User: The target is a bacterial cupin domain-containing protein: MKIVRWDAAAHRFSPEKMQKVGLFSSERFFLDLYCLEPGQSQKPHAHDGSDKVYLVVEGRGRFRVAGEEQSLGAGEGVMAGAGDVHGIANDSEERLVVLTLMAPPPQ

The starting binder is an antibody Fv: VH: QVQLVQSGAEVKKPGSSVKVSCKASGYGSTIYDLHWVRQAPGQGLEWMGEIKSKGFGIDYNQRFKGRVTITADESTSTAYMELSSLRSEDTAVYYCARNKNTGTGFFAIWGQGTLVTVSS VL: DIVMTQTPLSLSVTPGQPASISCRSSQSVLTSSGKNYLHWYLQKPGQSPQLLIYEASNRDSGVPDRFSGSGSGTDFTLKISRVEAEDVGVYYCMQNRGLPVTFGQGTKLEIK

The two are predicted to dock like this:
Amino acid sequence: MKIVRWDAAAHRFSPEKMQKVGLFSSERFFLDLYCLEPGQSQKPHAHDGSDKVYLVVEGRGRFRVAGEEQSLGAGEGVMAGAGDVHGIANDSEERLVVLTLMAPPPQ
Amino acid sequence: QVQLVQSGAEVKKPGSSVKVSCKASGYGSTIYDLHWVRQAPGQGLEWMGEIKSKGFGIDYNQRFKGRVTITADESTSTAYMELSSLRSEDTAVYYCARNKNTGTGFFAIWGQGTLVTVSS
Amino acid sequence: DIVMTQTPLSLSVTPGQPASISCRSSQSVLTSSGKNYLHWYLQKPGQSPQLLIYEASNRDSGVPDRFSGSGSGTDFTLKISRVEAEDVGVYYCMQNRGLPVTFGQGTKLEIK
């Protein structure tokens, strides 16, 4: 069996852009940590055949899904269904860490 | 109550550019989540683009990509739409619009409109 | 582009009578969260458009209850239970489910 740790020791940050830390992947899904310094973002985009789930682990960020926005903190999450335009922005003064699942993976 | 106030009417020659301003006042003087919509005389409504919340960028209608530039000045709570290479068919009323609530994509609040006339 | 088709394009109504406007989208405007990203606007003569109905069925603040919206997916209806003189103008449906944001052609409502 494959075991991963996703606590603070696994978090990776760069001053240049947000970081993605791979945890699990298969032909059917991936599960990553997205790590964002203050002011970093993932530009809005869509996946026609895939659902994406964001679960906030640490910090607070602004999430855009299908033209709606909400600030979410630790213990909160949101799903972008297939075809929904979605993105993340860290508009806070603290680091943002988000567990991100996508199924199926992008083509 | 948020209000959107646009710049005044303009008369332009073909081939020139126009820059329409839209100033937000009232609660949350943010100029983000702002859309630009135009209406040619006797015609329907046509969406031109959107400046999203900070960090999410700008979407343009592909019919205007290359001629439309949307910008914002946070310090004055003012957004701008510039349309270049003007033609007579660009004669229209240009609106800015946004939602009352941040992060929703339908237009509850509209500017008064700016008539741009393109003629020789 | 998601094409929005309104019917009828013109409507002449005796005051006090009902009116109904149809809007059909070429693709579903229903999101995975169950919201319909379909909205209705009224543009009165010489005015900016004003929001009437958002997300298919919710009246905007201050909109009289004689206005109602219904439908899901691709087929939507705006109803006015009793038309009044102040209801004159052009009615537009709009979708923001996909980019570009698109409007229907408009339905002109007149009093006869």

How does it sit on the target?

Model: It has no reliably predicted position, so its contacts are unknown. Every structure and binding effect here is computed rather than measured. H: and L: mark the binder's heavy and light chains, target residues have no prefix, and numbering runs sequentially along each chain. Each mutant is compared with the baseline, the best design so far.

User: What does L:R97H do in CDR-L3?

Model: L:Arg97 has no known partner. Trading its long, positive side chain for a mostly neutral ring is predicted to destabilize the complex. The binder remains unplaced, so contacts cannot say why.

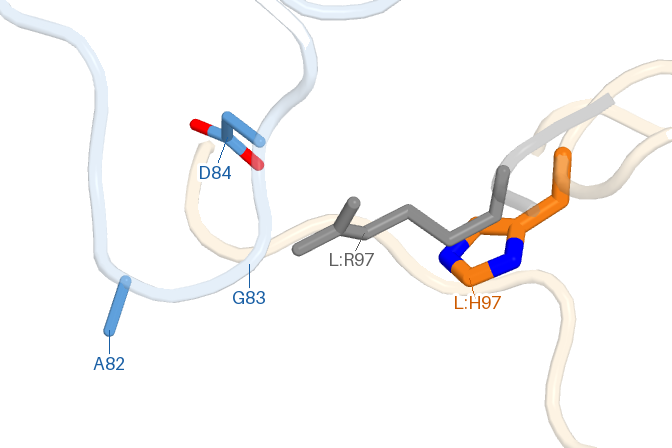
L:R97H is shown with Ala82, Gly83 and Asp84, with the old side chain gray, the new one orange and the target's residues blue. In every panel, a dashed line is a polar contact in that particular model; the text follows the consensus of the predictions, so the two can differ.

User: And H:F56L in CDR-H2?

Model: What H:Phe56 touches is uncertain. Leucine, still hydrophobic but smaller, is predicted to destabilize the complex. The aromatic ring may matter, though there is no dependable pose to show how.

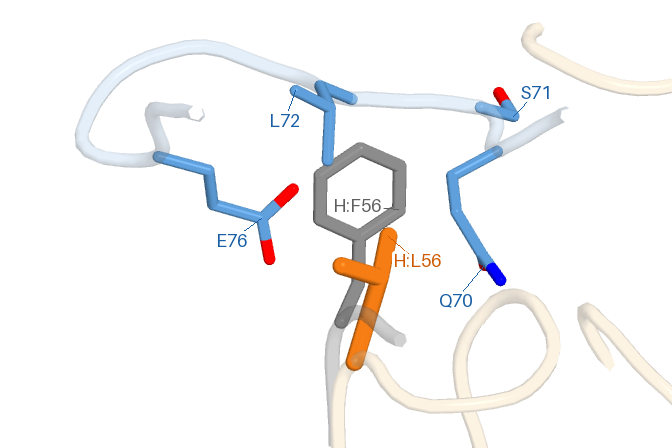
H:F56L is overlaid on the mutant's pose, with Gln70, Ser71, Leu72 and Glu76.

User: What about H:G55L with H:G103S?

Model: These glycines, in CDR-H2 and CDR-H3, have no assignable contacts. Giving both side chains is predicted to destabilize the complex. The placement stays unresolved, and neither swap can be singled out.

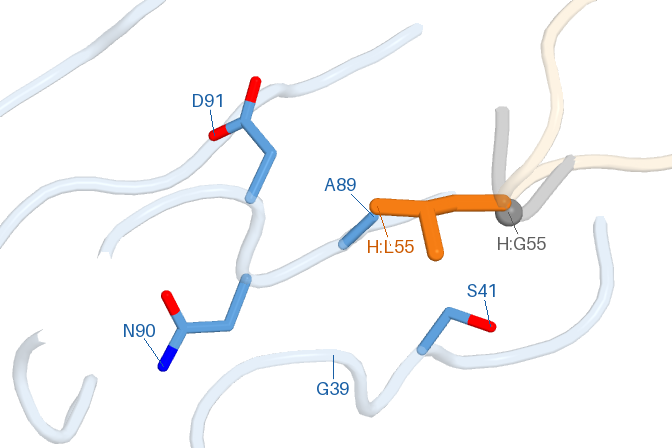
H:G55L appears with Gly39, Ser41, Ala89 and Asp91.

User: How does H:D33Y with L:K35H fare?

Model: Each chain's first CDR trades a charged residue, partners unknown, for a ring. The predicted effect is destabilizing, and no trustworthy interface emerges to explain it.

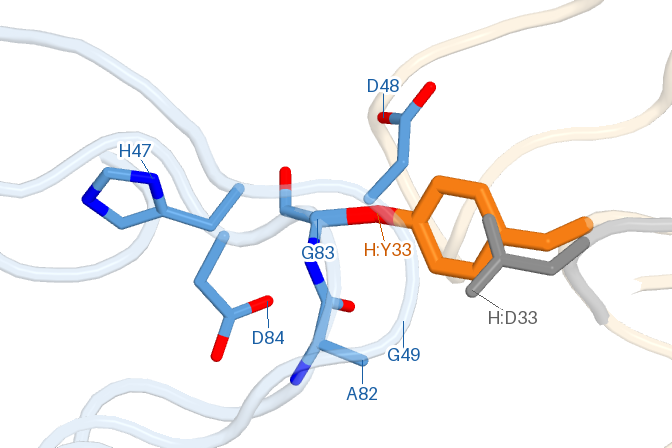
H:D33Y is overlaid on the mutant's pose, with His47, Asp48 and Asp84.

User: And H:S53H?

Model: H:Ser53 is a small, polar CDR-H2 residue with no established contacts. The bulkier histidine is predicted to destabilize the complex. The binder's position remains uncertain, as does the cause.

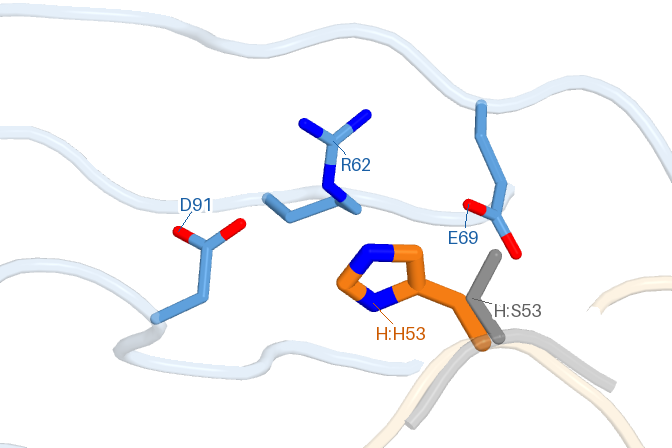
H:S53H appears with Arg62, Glu69 and Asp91.

User: What about H:S53I together with L:T31K?

Model: Neither that serine nor L:Thr31 in CDR-L1 can be placed against the target. Adding a branched hydrophobe and a positive charge is predicted to destabilize the complex, again without interpretable contacts. The starting design remains the baseline.

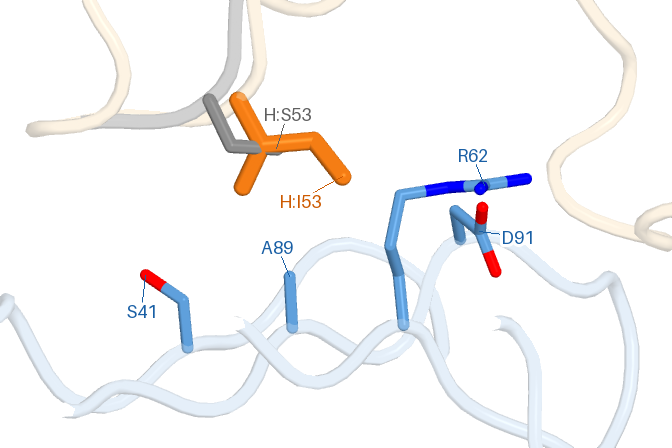
H:S53I is overlaid on the mutant's pose, with Ser41, Arg62, Ala89 and Asp91.

User: What does L:T31V do?

Model: It replaces the hydroxyl of that threonine, whose partners are unknown, with a methyl. This is predicted to stabilize the complex, and the mutant becomes the baseline. The binder now takes a definite pose, with L:Val31 against Ala66. Valine keeps threonine's shape and probably suits alanine's nonpolar side chain better.

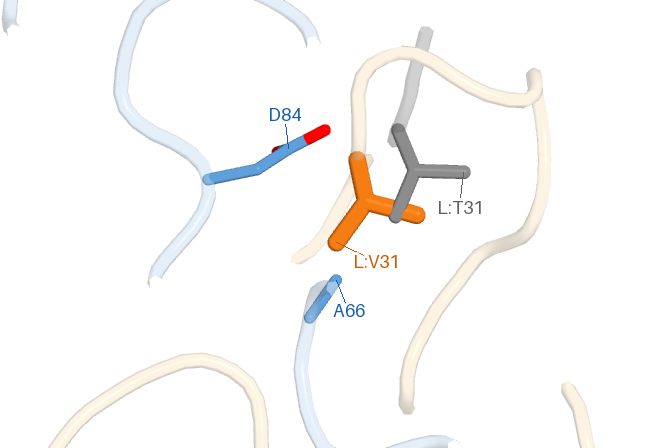
L:T31V appears with Ala66 and Asp84.

User: What happens with H:S53T and H:F56Y?

Model: In the baseline, H:Ser53 hydrogen-bonds to Glu69, while H:Phe56 nestles among Pro44, Arg62, Arg64, Glu69, Gly87, Ile88 and Ala89, mostly strand residues. The pair is predicted to destabilize the complex severely, and the pose becomes unreliable. This site may lack room for an extra methyl or hydroxyl, but either swap could be responsible.

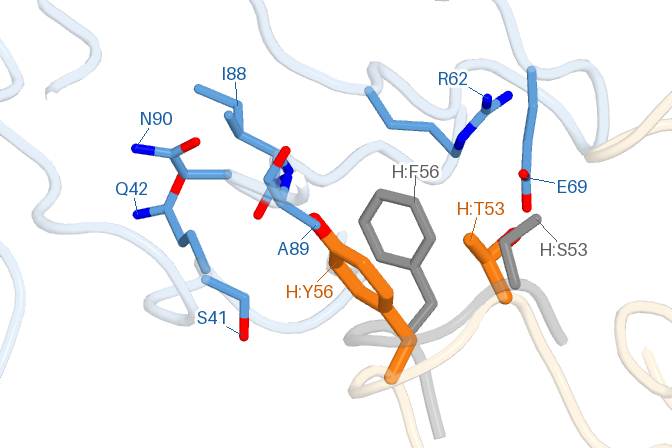
H:F56Y and H:S53T are overlaid on the baseline's pose, with Ser41, Arg62, Glu69, Ile88 and Ala89.

User: And H:G103P?

Model: H:Gly103 makes a backbone-to-backbone hydrogen bond with Glu69. Proline is predicted to leave stability about the same, so the baseline stays. Its ring, which leaves no amide hydrogen to donate, rests on Glu69 instead. H:Lys52 reaches Pro44, the H:Lys54 backbone bonds to Arg62, and L:Arg97 bonds to the Ala82 backbone, while L:Lys35 and L:Tyr37 stop packing against Glu68. The gains and losses may cancel.

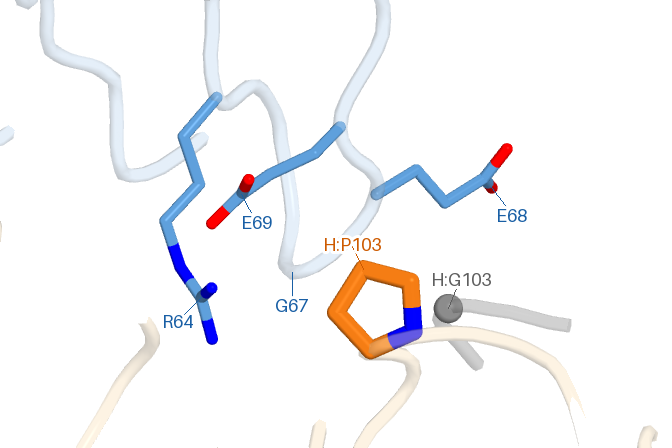
H:G103P is overlaid on the mutant's pose, with Arg64, Gly67, Glu68 and Glu69.

User: What about the charge reversal H:K52E?

Model: H:Lys52 in CDR-H2 lies against Arg64. Glutamate is predicted to destabilize the complex greatly, leaving no dependable pose. Although an acid might seem to suit arginine, the lysine's long hydrocarbon stem may be what counts here.

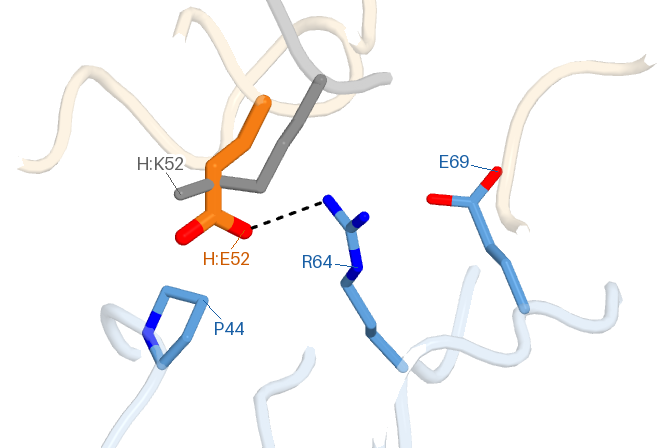
H:K52E appears with Pro44, Arg64 and Glu69.

User: What if H:G103P comes with L:P100S?

Model: H:Gly103 has its backbone bond to Glu69, and L:Pro100 in CDR-L3 makes no lasting target contact. Together the swaps are predicted to stabilize the complex, and both enter the baseline. H:Pro103 rests on Glu69, H:Lys52 reaches Pro44, and H:Ser53 and the H:Lys54 backbone hydrogen-bond to Arg62. Glu68 loses its packing with L:Lys35 and L:Tyr37, but also escapes the like charge of L:Glu55. Since H:G103P alone is neutral, L:Ser100 appears to tip the balance. It has no steady target contact either, so it may act through loop shape.

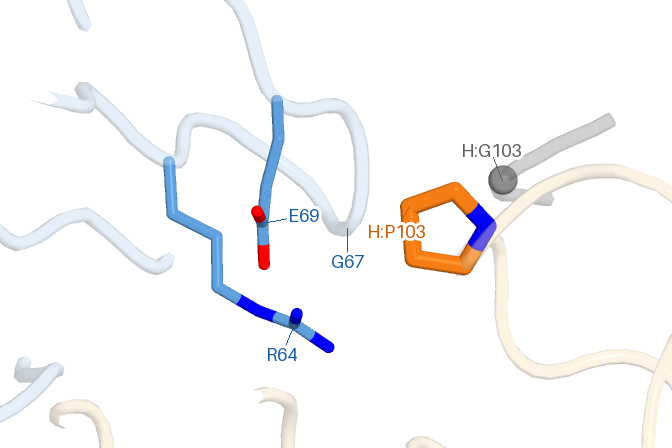
H:G103P is overlaid on the mutant's pose, with Arg64, Gly67 and Glu69.

User: How about H:K52G with L:V31A?

Model: H:Lys52 lies against Pro44 and Arg64, and L:Val31 against Ala66. Shortening both is predicted to destabilize the complex sharply. The glycine holds no contact, and the alanine only grazes Ala66 and Asp84. The salt bridge from H:Asp33 to Arg64 goes, as do the CDR-H2 hydrogen bonds to Arg62. New light-chain packing around Gly67 and Glu68 apparently cannot compensate.

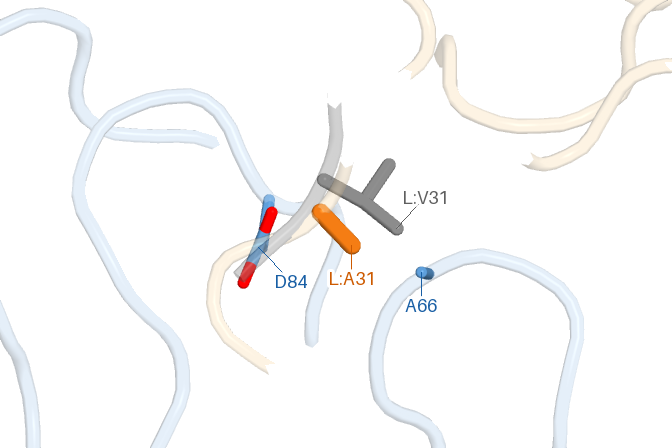
L:V31A appears with Ala66 and Asp84.

User: What do H:N99L and H:T104D do in CDR-H3?

Model: H:Asn99 has no persistent target contact, while H:Thr104 shares a backbone hydrogen bond with Gly67. This mutant is predicted to stabilize the complex greatly, and both swaps are carried forward. Neither new residue steadily touches the target. Instead, H:Lys100 gains a salt bridge with Glu69 and a hydrogen bond to the Gly67 backbone, although it nears the positive Arg64 and H:Ser53 releases Arg62. The pair probably reshapes the loop to present that lysine, with each swap's share unknown.

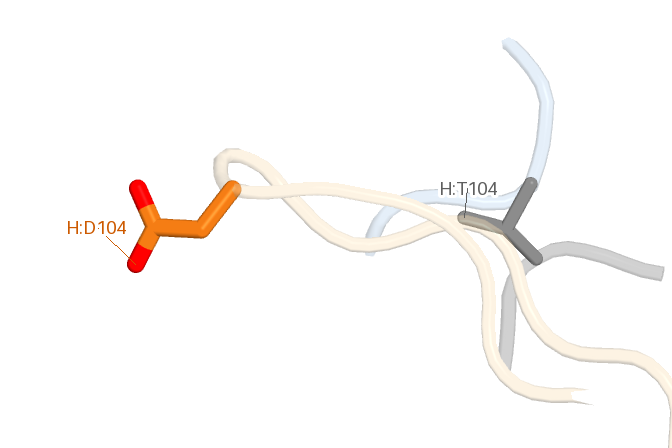
H:T104D is overlaid on the mutant's pose, with no target residue near enough to draw.

User: And H:T102N in the same loop?

Model: H:Thr102 only brushes Glu68. The prediction for asparagine is a strongly destabilized complex. It finds no steady partner, H:Lys100 moves away from Glu69 and Arg64, and H:Asn101 leaves Gly67, though L:Leu99 gains contact with Pro44. Threonine's branched side chain may hold the loop in the shape the salt bridge needs.

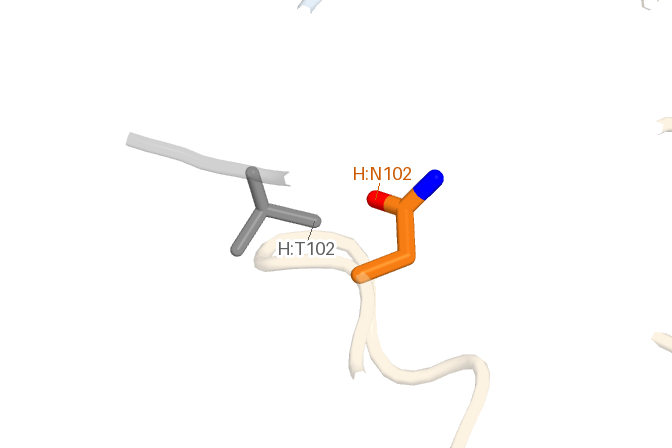
H:T102N is overlaid on the mutant's pose, with no target residue within drawing range.

User: What about H:G55Y with L:Y37W?

Model: The H:Gly55 backbone hydrogen-bonds to Ser41, while L:Tyr37 in CDR-L1 leans on Ala66 and bonds to its backbone. Enlarging both is predicted to destabilize the complex severely. Tryptophan keeps the Ala66 contacts, but H:Tyr55 gives up Ser41 to lie on Ala89 and Asp91, and H:Lys54 loses its bond to Arg62. Like-charge pairings of H:Asp33 with Glu69 and H:Lys100 with Arg64 also disappear. A displaced CDR-H2 is a plausible cause, though the tryptophan may contribute.

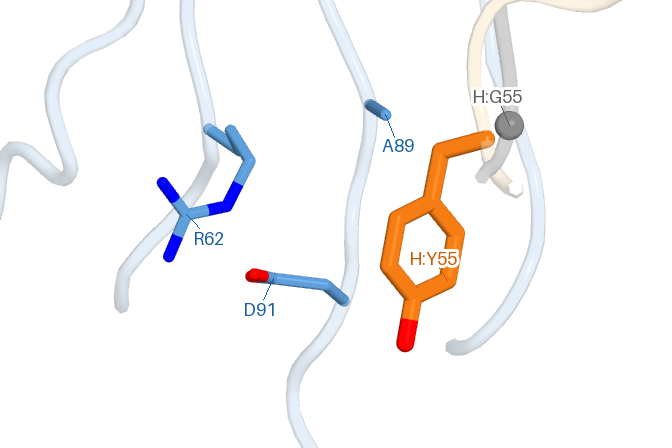
H:G55Y appears with Arg62, Ala89 and Asp91.

User: And H:K52L with H:P103R?

Model: H:Lys52 touches Pro44 and Arg64, and H:Pro103 now rests on Glu68. These swaps are predicted to destabilize the complex by a wide margin. Leucine keeps only Pro44, and arginine merely skims Glu68, Glu69 and Gln70, while H:Ser53 gains a hydrogen bond to Arg64. Losing lysine's reach, proline's rigidity or both may account for it.

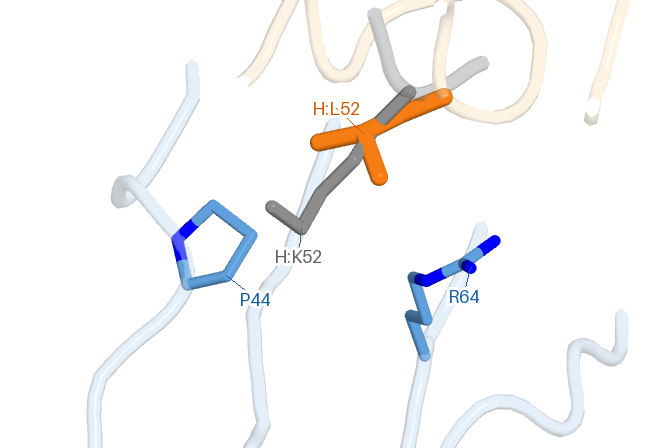
H:K52L appears with Pro44 and Arg64.

User: Which design is best overall?

Model: The one carrying L:T31V, L:P100S, H:N99L, H:G103P and H:T104D. Together these are predicted to stabilize the complex greatly relative to the start, with a confidently modelled interface. Its sequence is: VH: QVQLVQSGAEVKKPGSSVKVSCKASGYGSTIYDLHWVRQAPGQGLEWMGEIKSKGFGIDYNQRFKGRVTITADESTSTAYMELSSLRSEDTAVYYCARLKNTPDGFFAIWGQGTLVTVSS VL: DIVMTQTPLSLSVTPGQPASISCRSSQSVLVSSGKNYLHWYLQKPGQSPQLLIYEASNRDSGVPDRFSGSGSGTDFTLKISRVEAEDVGVYYCMQNRGLSVTFGQGTKLEIK

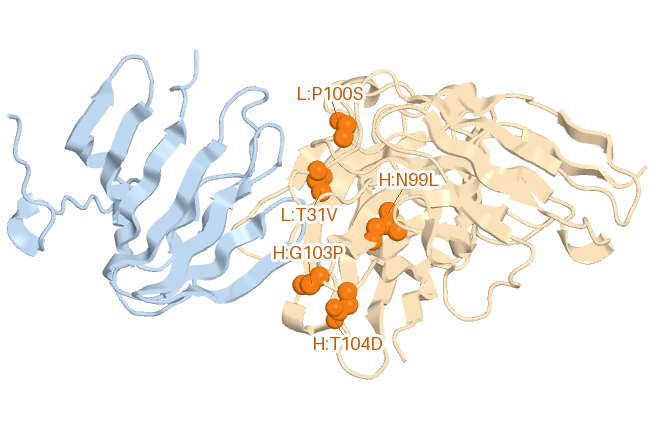
The final complex shows the target in pale blue, the binder in pale orange and the side chains changed from the start as orange spheres.

User: What does this target want from a binder?

Model: The predictions favor phenylalanine at H:56, set against Pro44 and the strands bearing Arg62, Arg64, Glu69 and Ile88. Around it they favor a long lysine at H:52, a small serine at H:53 bonding to Glu69, and backbone hydrogen bonds from H:Lys54 to Arg62 and H:Gly55 to Ser41.

Opposite charges meet the target's charged patch: H:Asp33 and H:Glu50 pair with Arg64, H:Lys100 with Glu69, and L:Lys35 with Glu68. On the target's loops, nonpolar L:Val31 and aromatic L:Tyr37 cover Ala66, L:Ser32 hydrogen-bonds to Asp84, and L:Arg97 and L:Leu99 lie on Gly83 and Val85.

Residues with little direct contact also count, probably by shaping the loops. The predictions favor H:Thr102, H:Leu99 paired with H:Asp104, and L:Ser100 alongside H:Pro103. They disfavor glutamate at H:52, histidine at H:53 or L:97, leucine at H:56 and asparagine at H:102. Bulk at H:55 and a shorter side chain at H:52 or L:31 also look worth avoiding, though that evidence comes from paired swaps.